Design review: a minibinder against antibiotic biosynthesis monooxygenase

The target is the antibiotic biosynthesis monooxygenase of Rugosimonospora africana.

Target sequence: MASRTVAAMTSEASGGPIIGITHFTIDPADSAEVKARHAAMVSALRATSPGPREACLGRIDEKTWAVIWRWDSIDHMRMTQETARNNPHVEAAFALTSGITGEALNVMDELPRVSEHE

Starting binder: SEVIVLPVSEKDFLLLKQIWGMSEEINEVIDELEEKLGLPFSMTSEEEIDDDGKPYVLVRVRAGDIEKTFKYYEED

Co-folded model of the target and the binder:
């Protein structure tokens, strides 16, 4: 416990938000179940850690989907991944997918959200 | 240039394959690259199959001109 605390006192926070992007393939017949399992996974991860601040499920076409995740920091992302090891909803969410690839990147700039849209 | 080959548990192999490649070894590299270089990092992961038909997860961590590569195989 103590050694990590000493390291954290070095001033520079690693600090900016992290975007994760996971692409995968599904059978289109599973689309509703994939959505439901993704929502259950995100809910479960947030219950046990700071979790992703945002999680968006999208698709490129009927078979090719992606999840876009945003954490406030690398530390929050690491905490999510630690809780994912013990979370059966994570296994269930990806059980209907194949061809999974992922990437994670730092956010270099973030503009304010527009609170109204149409 | 540097490829690090590591075994992982079945559960961790699943997580590396399905979400992102994140392990203590990867975290240490990310911390070192950000701390020493002050550069943003990026990371990718993908499942690949070697010439013997054995699957592994390939993880690349990049910062500036530096890239570190990990190959993770599931433990027996």
């Amino acid at each position: 416990m103590a050694s990590r605390t000493v390291a954290a006192m070095t001033s520079e926070a690693s600090g900016g938000p992290i975007i994760g992007i996971t692409h995968f393939t599904i059978d289109p017949a599973d689309s509703a179940e994939v959505k439901a399992r993704h929502a259950a996974m995100v809910s479960a991860l947030r219950a046990t850690s700071p979790g992703p601040r945002e999680a968006c499920l999208g698709r490129i076409d009927e078979k090719t989907w992606a999840v876009i995740w945003r954490w406030d920091s690398i530390d929050h992302m690491r905490m999510t991944q630690e809780t994912a090891r013990n979370n059966p909803h994570v296994e269930a969410a990806f059980a209907l997918t194949s061809g999974i690839t992922g990437e994670a990147l730092n956010v270099m700039d973030e503009l304010p959200r527009v609170s109204e849209h149409e | 240039s540097e490829v690090i080959v590591l075994p992982v548990s079945e559960k961790d192999f699943l997580l590396l394959k399905q979400i992102w490649g994140m392990s203590e070894e990867i975290n240490e590299v990310i911390d070192e690259l950000e701390e020493k270089l002050g550069l943003p990092f990026s990371m990718t992961s993908e499942e690949e199959i070697d010439d013997d038909g054995k699957p592994y997860v390939l993880v690349r961590v990049r910062a500036g001109d530096i890239e570190k590569t990990f190959k993770y195989y599931e433990e027996d």

All structures and binding effects described here are computed predictions, not measurements.

The first round applies W20G+M22G+S45W to the starting binder. Its loop residue W20 packs on target W69, W71 and M77, M22 lies against target M77 and Q81, and S45 makes a backbone hydrogen bond with target G102. The combination is predicted to be beneficial and becomes the reference. W45 keeps that bond and adds packing on target G102 and E103, while the glycines only graze the target and binder I19 gains contact with target Q81. A less crowded loop and better strand packing may both help, but their effects cannot be separated.

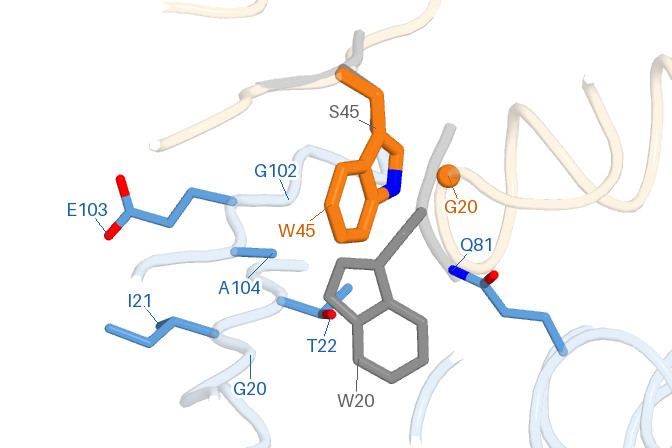
W20G and S45W near target Q81, G102 and E103, with old side chains gray, new ones orange and target residues blue. Here and below, any dashes link polar atoms that lie close in one sampled model; the text counts only contacts that most of the models share.

G22I gives a side chain back to a loop position that skims target Q81, E82 and R85. This is predicted to be deleterious, so glycine stays. I22 packs on target Q81, but backbone hydrogen bonds from binder N27 to target R78 and binder F41 to target N106 are lost. The loop may need the flexibility of glycine.

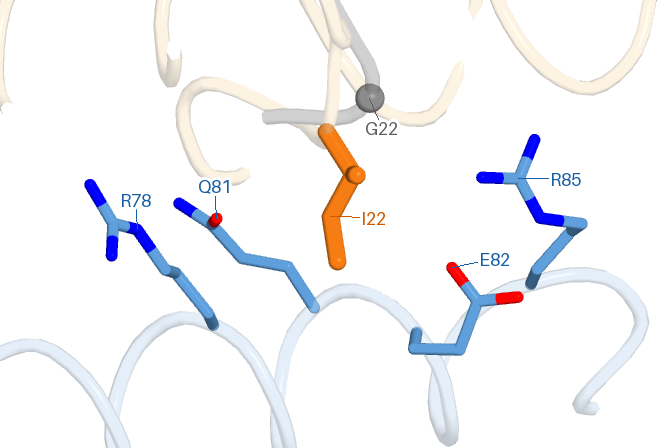
G22I beside target R78, Q81, E82 and R85.

In the reference, Q18 rests on target F94, E34 brushes target I74 and nearby residues, and M43 pairs with and packs on target A104. Q18V+E34L+M43L is predicted to be neutral and is not kept. V18 contacts target V90, F94 and T22, L34 packs on target I74, and L43 behaves like methionine. These gains may be offset as binder I19 leaves target F94 and F41 loses a backbone bond to target N106.

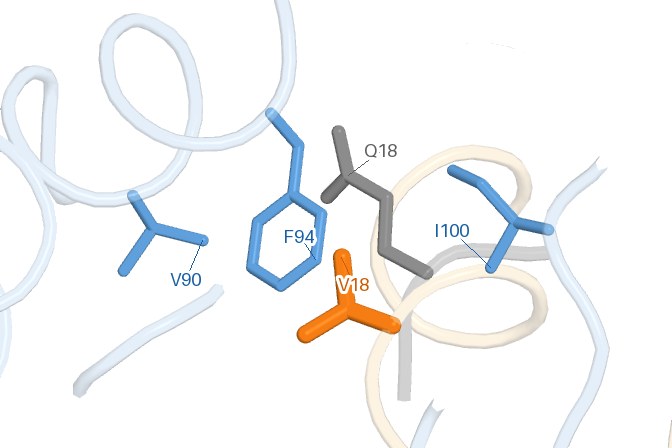
Q18V with target V90, F94 and I100.

L14F+L15M+F41K alters both the first helix and the pairing strand. L14 scarcely reaches target E91, L15 packs on target A84 and R85, and F41 sits on target I18, I74 and N106, bonding to N106 through its backbone. The set is predicted to be strongly deleterious and is dropped. No reliable binding pose emerges. Placing a charged lysine against the target's isoleucines is a plausible cause, though the helix changes could contribute.

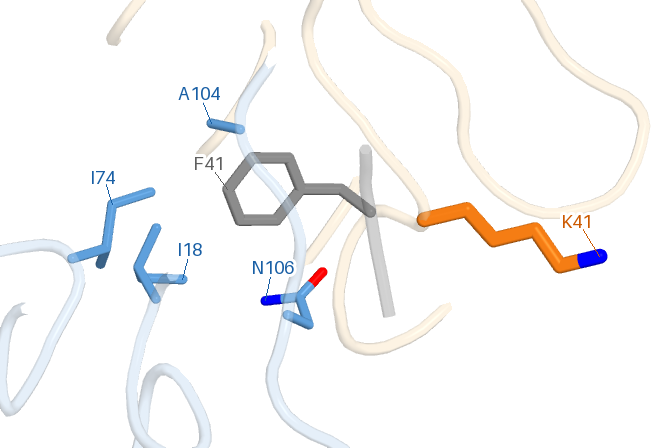
F41K near target I18, I74 and N106.

G22Y+E35D combines a change at the loop glycine near target Q81 with one at a glutamate that has no lasting target contact. The pair is predicted to be strongly deleterious, and the reference stands. Y22 packs on target Q81, E82 and R85 and hydrogen-bonds to E82, while D35 makes no steady contact either. The contacts do not explain the loss. Tyrosine could strain the loop, or aspartate could weaken the binder's second helix.

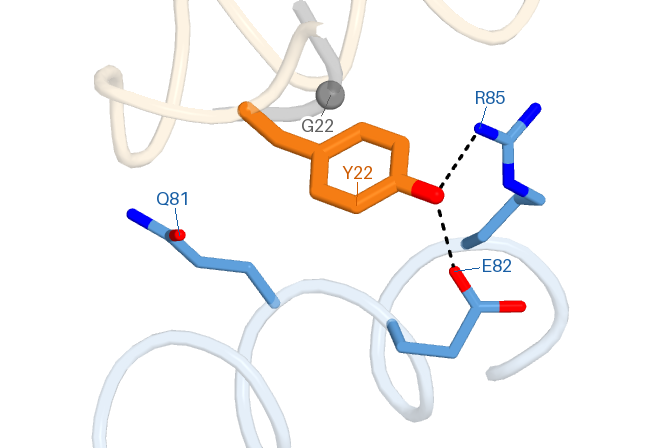
G22Y against target Q81, E82 and R85.

The neighboring binder glycine has only a glancing contact with target Q81. Its replacement, G21D, is predicted to be deleterious and is discarded. D21 packs on target Q81 and forms a salt bridge with R85, but binder L15 comes off target A84. An exposed charge pair may not repay lost hydrophobic packing and loop freedom.

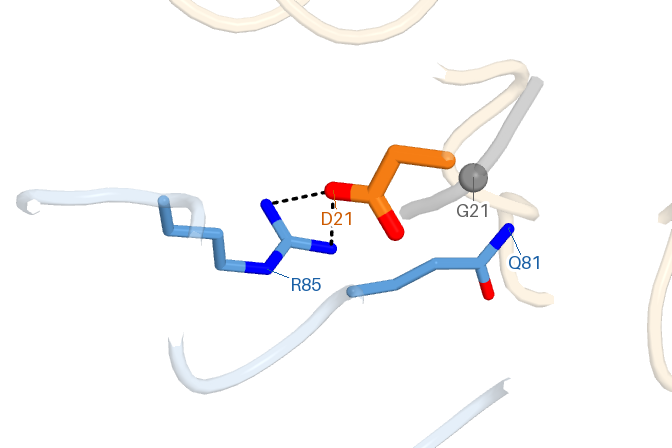
G21D with target Q81 and R85.

L15K replaces the leucine lying on target A84 and R85. The change is predicted to be deleterious, so leucine remains. K15 keeps only the contact with target R85, and binder F41 loses a backbone bond to target N106. Lysine probably covers the alanine poorly while bringing positive charge close to an arginine.

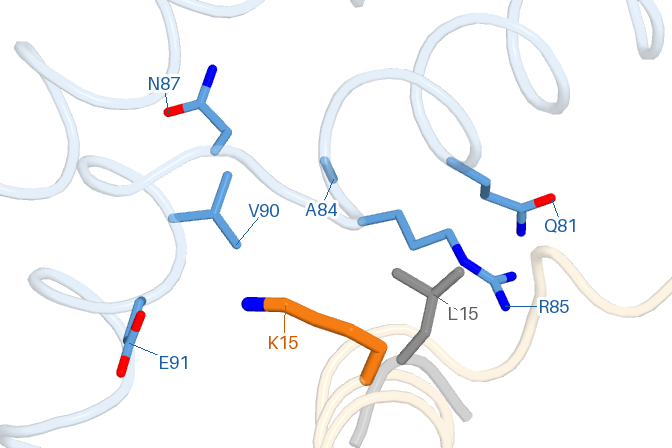
L15K beside target A84 and R85.

Q18E+T44D puts acids where the reference touches target F94 and E103, respectively. The effect is predicted to be neutral, and neither is adopted. Both contacts persist, suggesting that these positions are exposed enough for water to accommodate the charges.

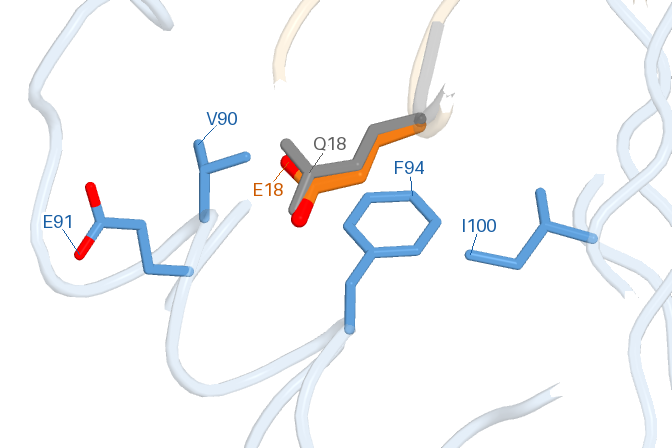
Q18E near target V90, E91 and F94.

F41H+W45F+E46L runs along the binder strand, where F41 covers target I18 and I74, W45 covers target G102 and E103, and E46 touches target T101. It is predicted to be strongly deleterious, leaving the reference unchanged. F45 and L46 both pack on target T101. H41 retains a backbone hydrogen bond to target N106 but loses the phenylalanine's packing, and binder I30 also leaves target I74. Uncovering this hydrophobic patch is a likely cost, although no change is isolated.

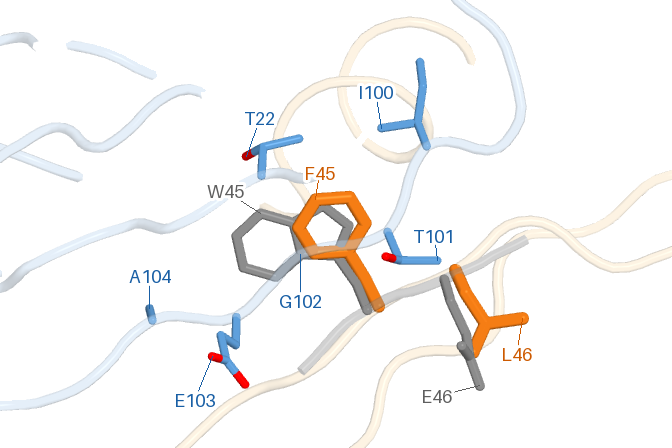
W45F and E46L along target T101, G102 and E103.

Binder I19 packs on target Q81 and F94, and binder G20 lightly touches target Q81. I19L+G20S is predicted to be deleterious and is not carried forward. L19 reaches target W69 while keeping F94, and both new residues hydrogen-bond to target Q81, but binder F41 loses a backbone bond to target N106. Serine may restrict the loop, though leucine could also be responsible.

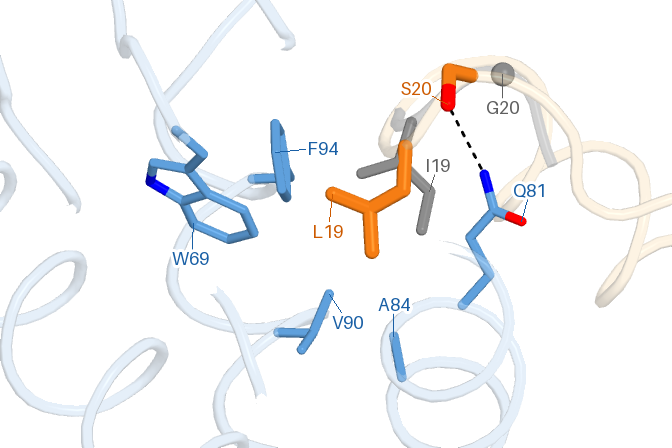
I19L and G20S among target W69, Q81 and F94.

D12E lengthens the acid that forms a salt bridge with target R85. Although conservative, it is predicted to be deleterious, and aspartate stays. The bridge survives, and binder G22 gains a backbone bond to target R85 while F41 loses one to target N106. The longer side chain may shift how the binder sits, but the contacts give no clear explanation.

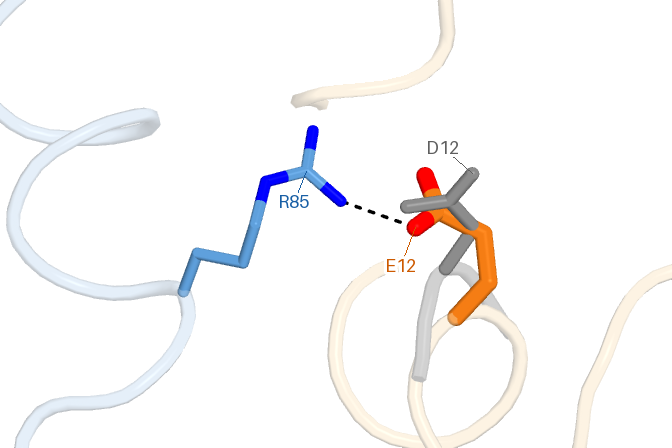
D12E facing target R85.

L15I+Q18K+F41I changes the residues packing on target A84 and R85, on F94, and on I18 and I74, respectively. The result is predicted to be strongly deleterious, and the reference holds. The model finds no dependable pose. If position 41 is responsible, hydrophobicity alone is insufficient and the flat ring matters, but the other changes prevent a firm conclusion.

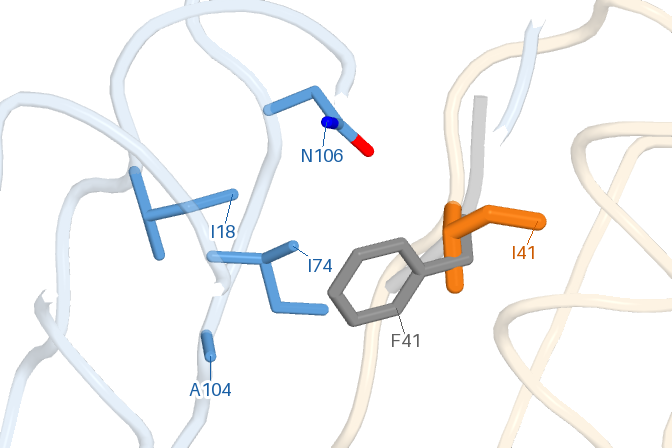
F41I near target I18, I74 and N106.

G22S+I30A+F41Y replaces the loop glycine near target Q81 and two residues that pack on target I74. This set is predicted to be strongly deleterious and is set aside. S22 and A30 make only faint contacts, and Y41 keeps target I74 but loses target I18. A smaller side chain and an added hydroxyl probably fit this nonpolar patch poorly, and the lost glycine may add to the cost.

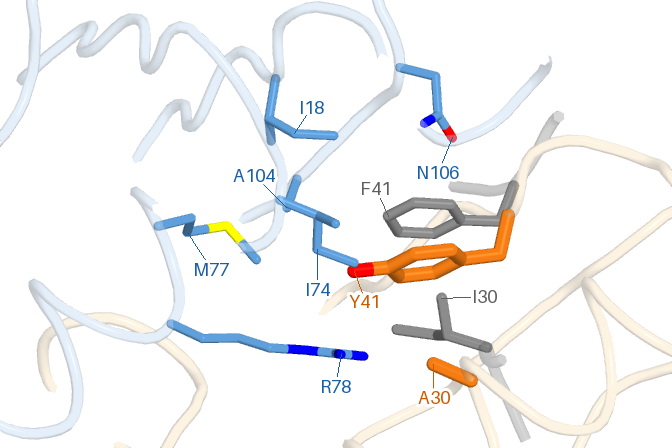
F41Y and I30A around target I18, I74 and R78.

I19W enlarges the helix residue that contacts target Q81 and F94. This single change is predicted to be beneficial and gives the new reference. W19 packs among target M41, L45, W69, W71, T80, A84, V90 and F94, while the backbone of binder G22 bonds to target Q81 and R85. The indole appears to fill a hydrophobic pocket beyond the reach of isoleucine or leucine, recovering the target tryptophans that binder W20 originally touched.

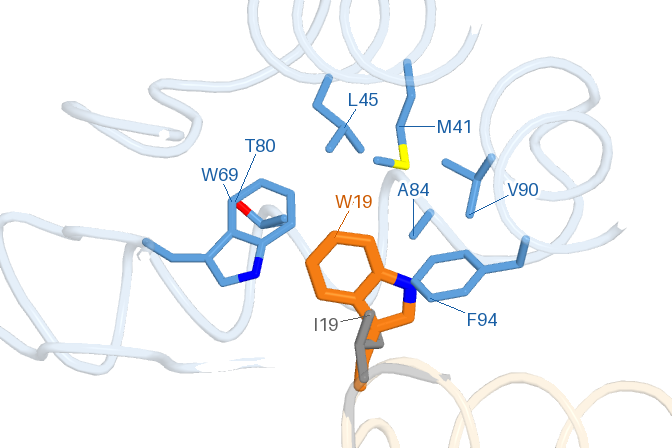
I19W amid target M41, L45, W69, T80, A84, V90 and F94.

Q18I+M43I introduces isoleucines at the positions contacting target F94 and A104. The pair is predicted to be beneficial and joins the reference. Both contacts remain, and I18 adds a backbone hydrogen bond to target T22. Binder L14 and K17 now touch target E91 and I100, although W19 leaves target F94, S42 leaves target L105, and E10 approaches the like charge of target E91. Isoleucine may suit both the aromatic neighbor and the strand conformation. Since valine and leucine at these positions were part of a neutral set, exact shape may matter, but neither change can claim the gain alone.

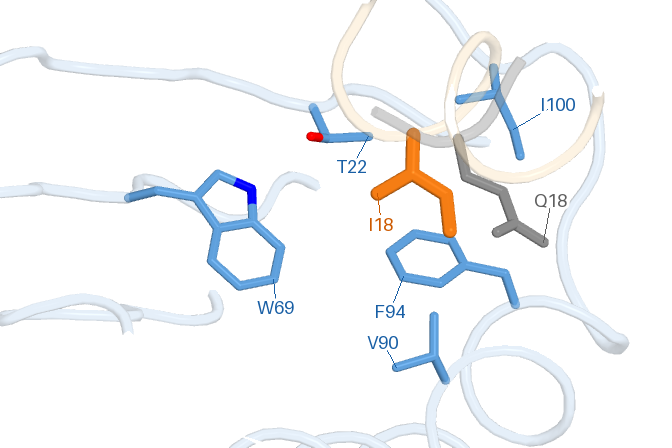
Q18I beside target T22, V90 and F94.

L15Q+W45F replaces the leucine on target A84 and R85 and the tryptophan now spanning target T101 through A104. It is predicted to be deleterious and is not retained. Q15 keeps the same neighbors, but F45 misses target A104. Binder K17, W19 and G22 also lose contacts with target I100, L45 and R85, respectively. Greater polarity in the helix and a smaller ring on the strand could each loosen the fit.

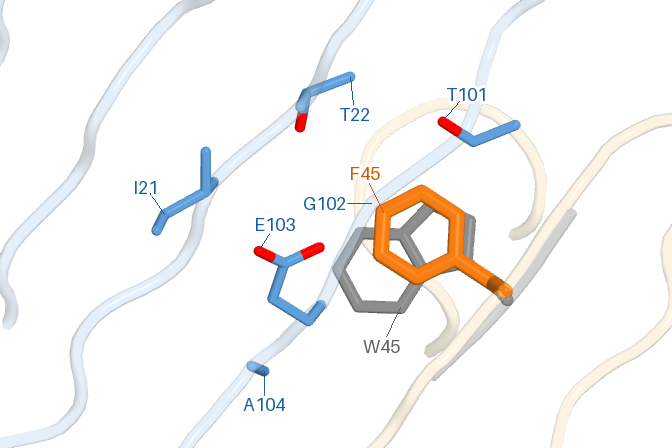
W45F over target T101, G102, E103 and A104.

The best design carries Q18I+I19W+W20G+M22G+M43I+S45W. Its interface is modelled with confidence, and its predicted binding is far better than that of the starting binder.

Final binder: SEVIVLPVSEKDFLLLKIWGGGSEEINEVIDELEEKLGLPFSITWEEEIDDDGKPYVLVRVRAGDIEKTFKYYEED

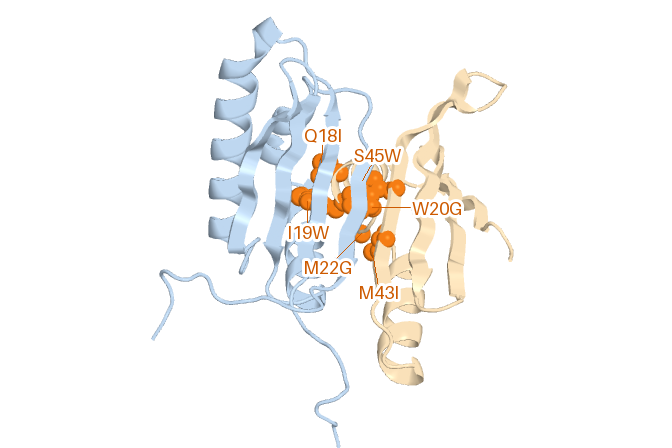
The final complex, with the target pale blue, the binder pale orange and side chains that differ from the start shown as orange spheres.

For this target, the predictions favor a binder that combines strand pairing along target I100 to N106 with a helix that supplies a large aromatic anchor. The best-supported choice is tryptophan at binder position 19, reaching target L45, W69 and W71. Nearby, they favor leucine at 15 over target A84 and the short acid D12 against target R85, while binder N27 and D31 provide polar partners for target R78. On the strand, they favor phenylalanine at 41 over target I18 and I74 and a broad tryptophan at 45. Isoleucines at 18 and 43 are favored as a pair.

The predictions argue against positive charge at binder position 15, against replacing the glycines at 20 to 22, and against giving up F41 or W45, although the evidence for positions 20, 41 and 45 comes only from combined changes. Extra hydrogen bonds or salt bridges from the loop to target Q81, E82 and R85 do not by themselves ensure better predicted binding.